Nanobody substitutions against a putative PBP/GOBP family protein from Cimicomorpha

The nanobody covered a largely helical surface of its target, a putative member of the pheromone- and general odorant-binding protein (PBP/GOBP) family from Cimicomorpha. Aromatic and aliphatic side chains lay there among charged ones, with polar loops alongside. All structures were modeled, and every effect on binding is a computed estimate that no experiment has checked.

Target sequence, possibly one domain of the protein: MAHFKKVICTLTVLFLALVSGYKEELRATMKSCKNGQDVTDAEIEEFMKPLIPKTDEEKCLMACVFKAFNVIDNGHYDPKIALAVASDLMKNEPEKLQKIKNIIDHCGDDVPRKMDNECELASEIMQCVVKYEREVGIA

Starting nanobody sequence: EVQLVESGGGLVQAGGSLRLSCAASGSIPSNNIMGWYRQAPGKQRVVVASILTNGNSAYSNSVKGRFTISRDNAKNTVYLQMNSLKPEDTAVYYCWLRLTLVTSYWGQGTQVTVSS

Here is the predicted structure of the unmutated complex.
Amino acid sequence: MAHFKKVICTLTVLFLALVSGYKEELRATMKSCKNGQDVTDAEIEEFMKPLIPKTDEEKCLMACVFKAFNVIDNGHYDPKIALAVASDLMKNEPEKLQKIKNIIDHCGDDVPRKMDNECELASEIMQCVVKYEREVGIA
Amino acid sequence: EVQLVESGGGLVQAGGSLRLSCAASGSIPSNNIMGWYRQAPGKQRVVVASILTNGNSAYSNSVKGRFTISRDNAKNTVYLQMNSLKPEDTAVYYCWLRLTLVTSYWGQGTQVTVSS
């Protein structure tokens, strides 16, 4: 066992590999959220990274996708939905699934459960995820 | 659960039109994605069009400009208006409803056949 190797970008790389089976579903959803504009493979891969959206456009695109998948509903963040998605995506990766469950549990506590601005709510979710991914990955 | 019932398929001449309908019933969250996939003989099932609850929609490049997806949220029903049909549009068309990235439901499919 290589105890000194970090689980560097493991969540990011694994997320890209796992969602390859849902890539076309995500593409269709992002395209709808972008009012029918084409979505390249590069744009999908960038969206799957655990990145904090910087612009209002990025925040609202992320919110639209989260809402379409019921992670956000009427300004409400639902961590149970996030956990169900993660559990399916990582069913063959139990160690990584446990790390994701821990992140979702912490973010279920830290992220406001209700915000009127859904674009900012999506940003708050990703700020929390990125924060705890770094902490879990360092350990 | 969710059940999906498609209708409106059939045989049509090239250049003609068809309108597909799909009604969803059961326990359906207010947010969902509805859409259509199709499967041509010997091919994999591919997306045709999708529509969000807010009406924003997307199309595959092969049908853009010819097909129009729409929905009636009060009836949980999605429609596909198919115009300028070509023989290559011949396929089984599947209605589809998605609740999360990993949770979806499928109809039984309706045959669309476009003759020369």

Numbering runs sequentially along each chain rather than by an antibody scheme. In each round a script made substitutions in the reference, meaning the best design up to that point, and the variant was compared with it.

Round 1 tried L101D in CDR3, where the binder's Leu101 had rested against the target's Tyr22, Phe69 and Val85. The calculation strongly disfavored it. No reliable pose emerged, probably because a carboxylate is costly to bury among nonpolar side chains.

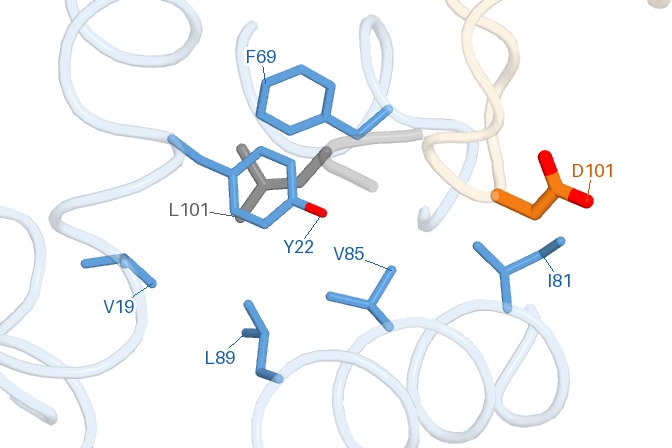
L101D is laid onto the earlier design's pose near target Tyr22, Phe69 and Val85, with the old side chain gray, the new one orange and target residues blue. In every panel, a dashed line is a polar contact in that particular model; a bond that most other predictions lack is treated as absent in the text.

Round 2 combined Y59W in CDR2 with V102Y in CDR3. The binder's Tyr59 had made a backbone hydrogen bond with target Lys31, while Val102 lay against target Tyr22, Val85, Asp88 and Leu89. The pair was predicted to be very damaging, and the model could not place the binder with confidence. Tyrosine may have been too large for the valine's site, though the tryptophan could also have been responsible.

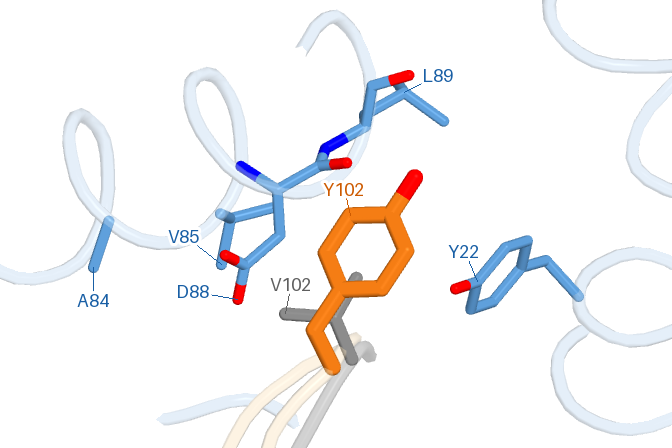
V102Y is shown with target Tyr22, Val85, Asp88 and Leu89.

Round 3 paired I33L in CDR1 with V102T. The binder's Ile33 had touched target Thr29, Ala68 and Phe69, and Val102 occupied the site just described. This variant was favored by the calculation and became the reference. Leu33 kept only Thr29, while Thr102 gave up Val85 but hydrogen-bonded to Asp88. Threonine has valine's shape with a hydroxyl replacing one methyl, which plausibly suited a nonpolar patch bordered by an acid, although neither substitution was tested alone. Elsewhere, binder Pro29, Ser30 and Ser57 picked up target Asn70, Asp73 and Asn35, respectively, and binder Asn31 lost its backbone hydrogen bond with Asn70.

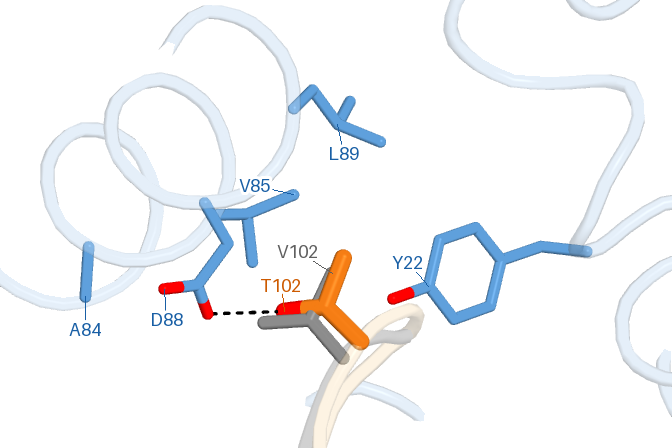
V102T is shown among target Tyr22, Val85, Asp88 and Leu89.

Round 4 introduced S104R at a CDR3 serine that had no consistent contact with the target. The predicted damage was large. Arg104 did form a salt bridge with target Glu25, so the contacts did not explain the result. One possibility is that it competed with the binder's Arg98, already paired with that glutamate.

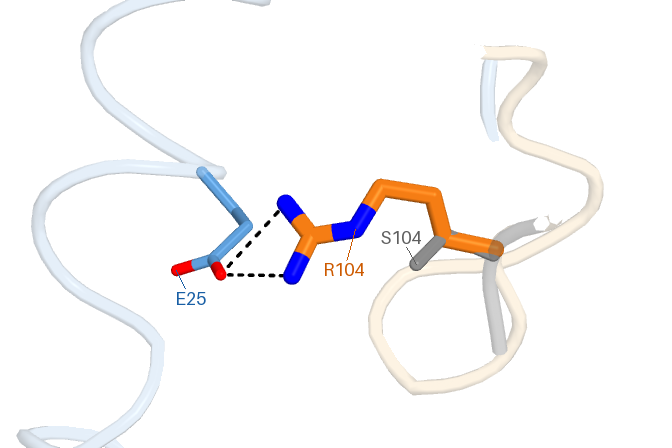
S104R is shown beside target Glu25.

In round 5, N56L in CDR2 accompanied T102A. The binder's Asn56 had leaned on target Asn35, and Thr102 had contacted Tyr22 and Leu89 while hydrogen-bonding to Asp88. The calculation came out heavily against the pair and gave no dependable pose. Alanine lacks both the hydroxyl and the bulk of threonine, and leucine put a nonpolar group beside a polar loop, so either could have contributed.

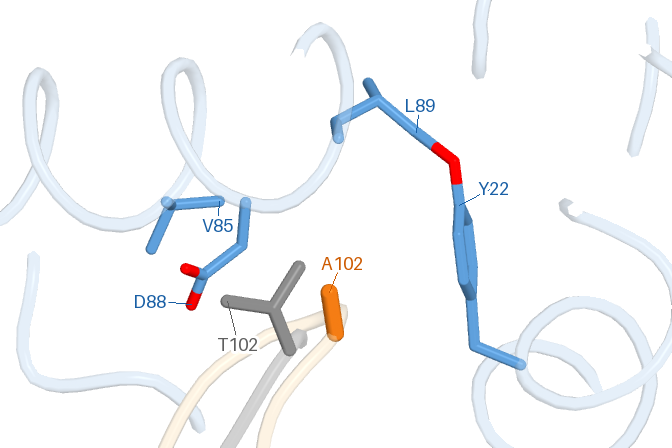
T102A is shown with target Tyr22, Val85, Asp88 and Leu89.

Round 6 made R98Y and T103H in CDR3. The binder's Arg98 had lain against target Glu25 and Phe69, forming a salt bridge with the former, while Thr103 only grazed Asp88. Together they were predicted to be damaging. Tyr98 kept both neighbors without the salt bridge, His103 hydrogen-bonded to Asp88, and binder Asn31 gained contacts with target Lys67 and Asn70. However, binder Asn56 and Ser57 let go of target Asn35, and Leu101 lost Val85. The new rings may have shifted the binder at the expense of these contacts.

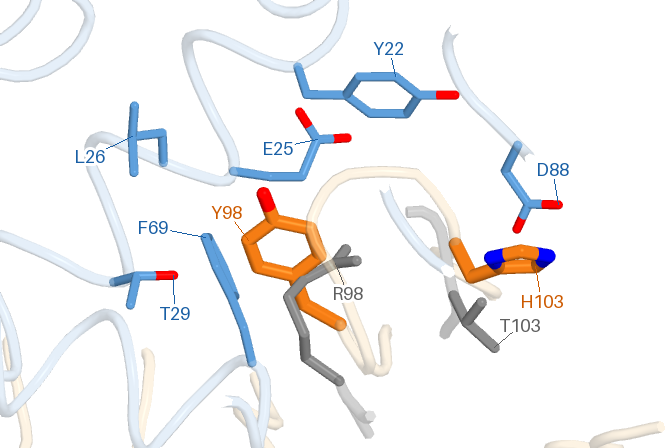
R98Y and T103H are shown with target residues including Glu25, Phe69 and Asp88.

Round 7 joined S50W in CDR2 to L99S in CDR3. The binder's Ser50 had hydrogen-bonded to target Ser32, and Leu99 had a backbone hydrogen bond with target Asn70. This combination was strongly disfavored by the calculation, with no trustworthy complex. Tryptophan probably could not fit where a small serine had approached the target helix, though an effect of Ser99 could not be excluded.

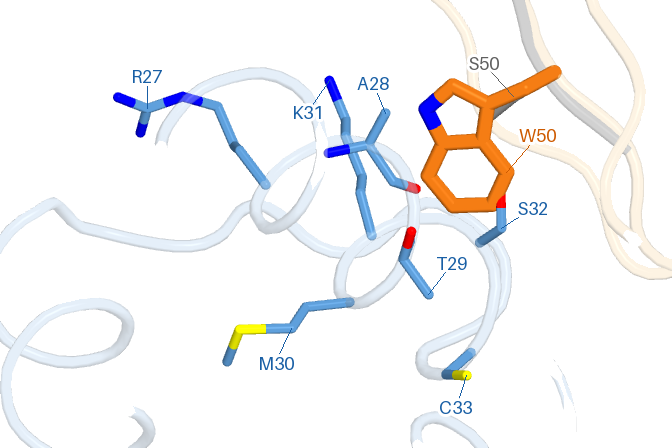
S50W is laid onto the earlier design's pose beside target Thr29, Lys31, Ser32 and Cys33.

Round 8 tested L52F at a CDR2 leucine that had sat against target Ser32 and Cys33. It was predicted to be highly damaging. Phe52 kept those neighbors and also reached Cys64 and Ala68, so lost contacts were not the explanation. The rigid ring may have crowded a shallow site that leucine already filled.

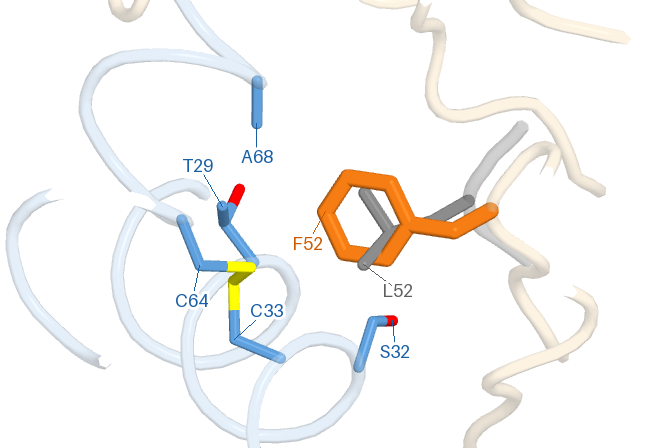
L52F is shown with target Ser32, Cys33, Cys64 and Ala68.

Round 9 brought together Y59R and L99V. The binder's Tyr59 and Leu99 had made backbone hydrogen bonds with target Lys31 and Asn70, respectively. The pair was predicted to be advantageous and was carried forward in the new reference. Both bonds survived, as main-chain interactions can when a side chain changes. Binder Asn31 now touched target Lys67 and hydrogen-bonded to Asn70 through backbone and side chain, while Pro29 and Ser30 lost their hold on Asn70 and Asp73. The benefit may have been indirect, through loop positioning, and could not be assigned to either substitution.

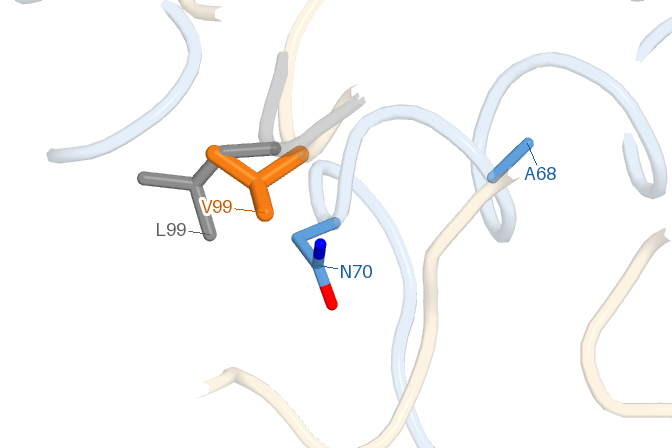
L99V is shown near target Ala68 and Asn70.

Round 10 coupled S50W with L101I, replacing the binder's hydrogen-bond partner for target Ser32 and the leucine that met Tyr22, Phe69 and Val85. The calculation disfavored this by a wide margin. As in the earlier variant carrying Trp50, no convincing pose was found, which added to the suspicion that this position had little room.

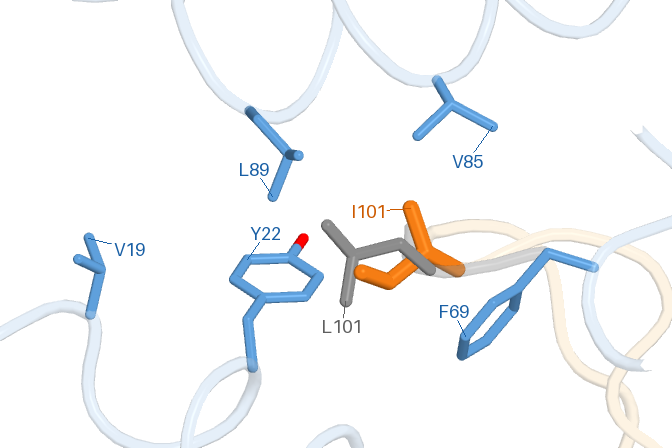
L101I is shown with target Tyr22, Phe69, Val85 and Leu89.

Round 11 took L101I alone, at the same site against target Tyr22, Phe69 and Val85. It was predicted to be damaging, though less so than with S50W, suggesting that the tryptophan had added a cost of its own. Ile101 kept Tyr22 and Phe69 but exchanged Val85 for Ala17, Glu25 and Leu26, and binder Arg98 lost Phe69. Branching closer to the backbone probably made isoleucine a poorer fit despite its similar hydrophobicity.

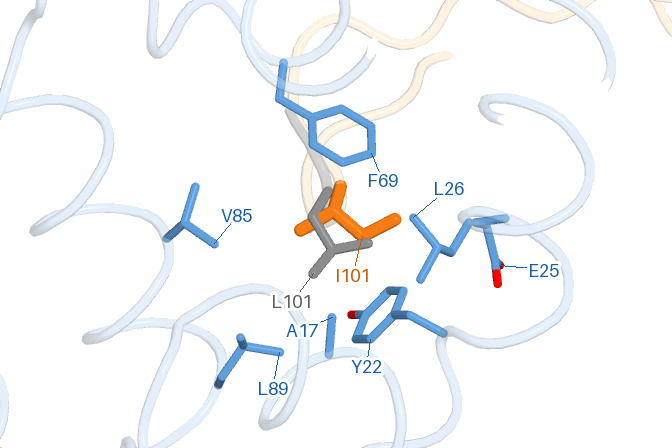
L101I is shown with target Ala17, Tyr22, Glu25, Leu26, Phe69 and Val85.

Round 12 applied V99L and T102I. The binder's Val99 had a backbone hydrogen bond with target Asn70, and Thr102 bonded to Asp88 while touching Tyr22 and Leu89. The variant was strongly disfavored by the calculation. Leu99 preserved the backbone bond, and Ile102 added Val85 but could not hydrogen-bond to Asp88. Binder Pro29 and Ser30 regained their earlier contacts, whereas Asn31 lost its side-chain bond to target Asn70 and Thr100 left Val85. Losing the hydroxyl at 102 was a plausible cause, as was the return to Leu99.

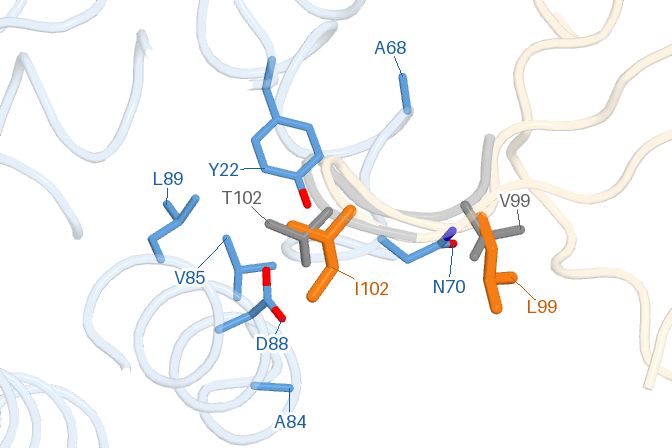
T102I and V99L are shown with target Tyr22, Asn70, Val85, Asp88 and Leu89.

Round 13 combined L33V with L101I. The binder's Leu33 had touched target Thr29, and Leu101 had its usual partners, Tyr22, Phe69 and Val85. The calculation disfavored the pair. Val33 met Ala68 instead, Ile101 retained the leucine's partners, and binder Ala58 gained target Ser32, but binder Asn31 lost Lys67 and its side-chain bond to Asn70. Since L101I had been disfavored alone, the effect of Val33 remained unclear.

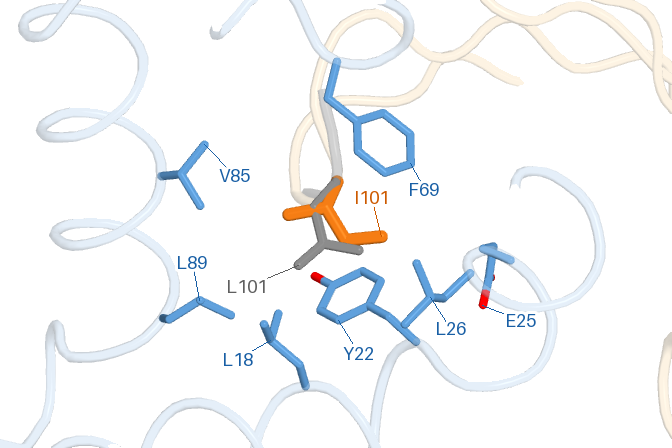
L101I is shown with target Tyr22, Leu26, Phe69 and Val85.

Round 14 examined T100S, at a CDR3 threonine that had rested on target Val85. This substitution was predicted to be damaging. Ser100 only brushed Phe69 and Val85, suggesting that threonine's methyl group had supplied useful nonpolar contact.

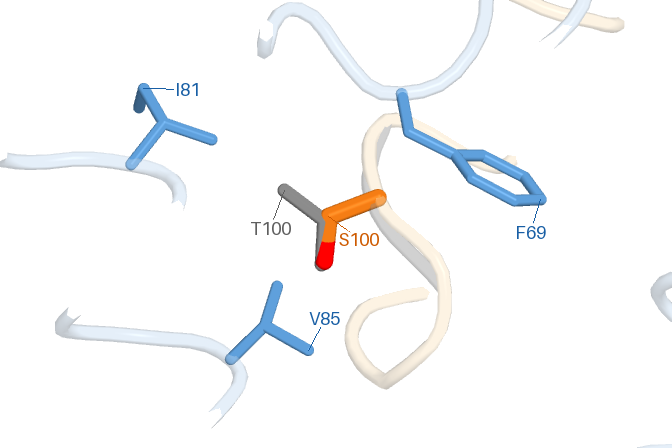
T100S is shown beside target Phe69, Ile81 and Val85.

Round 15 made S30D in CDR1, where the binder's Ser30 had only a marginal contact with target Asp73. It was predicted to be tolerated, with essentially no change, and the reference was kept. Asp30 made no lasting contact, and binder Asn31 lost its side-chain bond to target Asn70. At the edge of the interface, the new charge could probably stay in solvent.

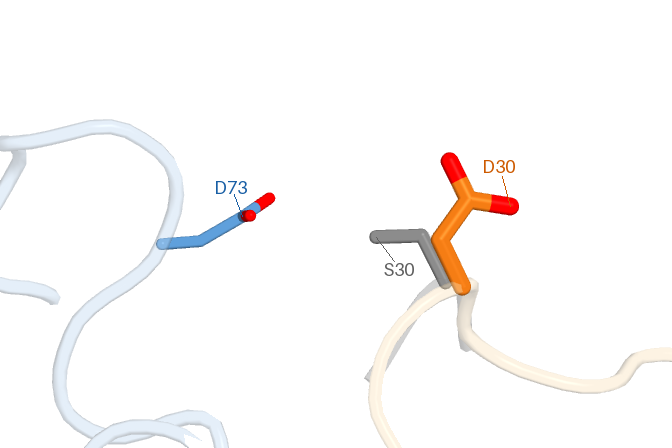
S30D is shown near target Asp73.

Round 16 paired S57T in CDR2 with V99L. The binder's Ser57 had made backbone hydrogen bonds with target Asn35 and Gly36, and Val99 with Asn70. Severe damage was predicted. Thr57 held Gly36 but lost Asn35, while Leu99 kept Asn70. Binder Ser30 bonded to target Asp73 again, and the salt bridge from Arg98 to Glu25 disappeared. The added methyl may have disturbed the close approach of the two backbones, although V99L was also present in the strongly disfavored round 12.

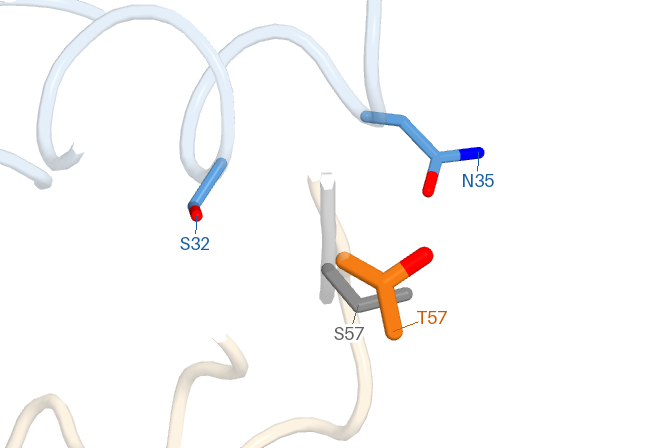
S57T is shown with target Ser32 and Asn35.

Round 17 tested R98Q, replacing the binder arginine that touched target Phe69 and formed a salt bridge with Glu25. The calculation favored it, and it became the reference. Gln98 kept only its packing against Glu25, but binder Trp96 now met target Glu25 and Ala28, and Leu33 also reached Ala28. The shorter side chain may have let its neighbors settle closer to the helix, which the bulky tyrosine of round 6 had not achieved. The salt bridge appeared dispensable.

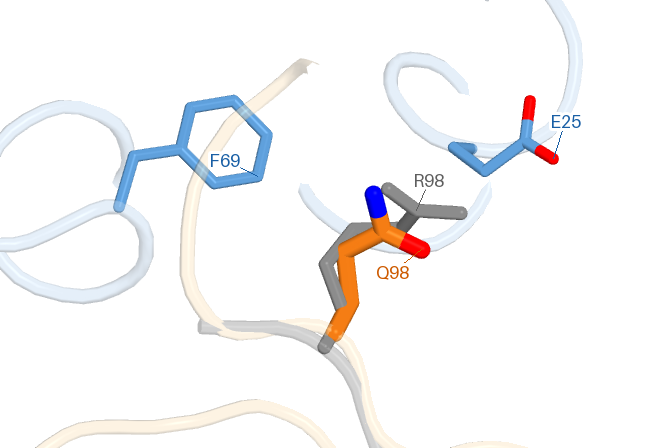
R98Q is shown with target Glu25 and Phe69.

Round 18 combined S57T with L101P. The binder's Ser57 had bonded to target Asn35 and Gly36, and Leu101 had contacted Tyr22, Phe69 and Val85. The pair was predicted to be very damaging. Thr57 again lost Asn35, and Pro101 no longer reached Val85. Binder Gln98 gained hydrogen bonds to target Thr29 and the Glu25 backbone, but Ser50 lost its backbone bond with Ser32, Asn56 left Asn35, and Trp96 left Glu25. Proline may have underfilled the site and constrained CDR3, though its share could not be separated from that of Thr57.

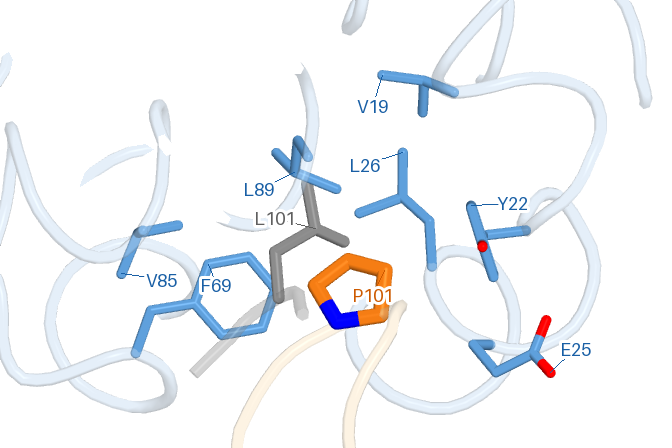
L101P is shown with target Tyr22, Phe69, Val85 and Leu89.

The best design overall was the reference from round 17, carrying I33L, Y59R, R98Q, L99V and V102T. The calculation favored it greatly over the starting nanobody and modeled its interface with confidence.

Final nanobody sequence: EVQLVESGGGLVQAGGSLRLSCAASGSIPSNNLMGWYRQAPGKQRVVVASILTNGNSARSNSVKGRFTISRDNAKNTVYLQMNSLKPEDTAVYYCWLQVTLTTSYWGQGTQVTVSS

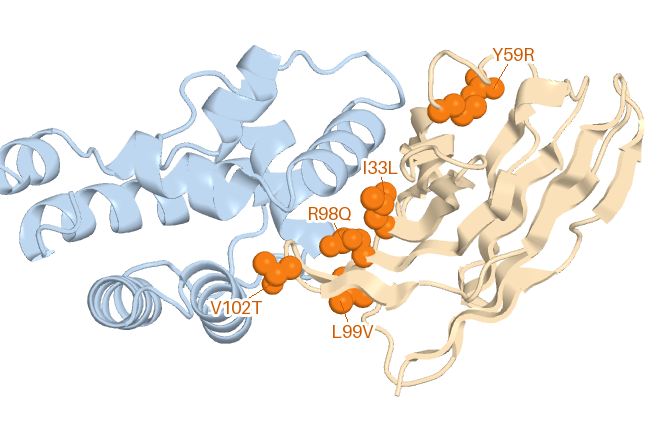
The whole final complex is shown with the target pale blue, the binder pale orange and the side chains that differ from the start as orange spheres.

For this target, the predictions favored a close-fitting nonpolar CDR3 with a polar rim. They preferred binder Leu101 against target Tyr22, Phe69 and Val85, and Thr100 over serine beside it. At 102, the favored designs had a small branched threonine that touched Tyr22 and Leu89 and hydrogen-bonded to Asp88. Neutral Gln98 was preferred to arginine, with Trp96 and Leu33 meeting the target helix around Glu25, Ala28 and Thr29.

Along target Lys31 to Gly36, the predictions favored keeping binder Ser50 and Ser57 small and polar and Leu52 aliphatic, with Arg59 bonding through its backbone. Binder Val99 and Asn31 held target Asn70, and Asn31 also bonded to Asp73. The calculation argued against aspartate or isoleucine at 101, phenylalanine at 52 and arginine at 104. It also disfavored variants with Trp50, Thr57, Pro101 or a residue other than threonine or valine at 102, though these were tested only in combinations. Extra contacts or a new salt bridge did not by themselves improve predicted binding.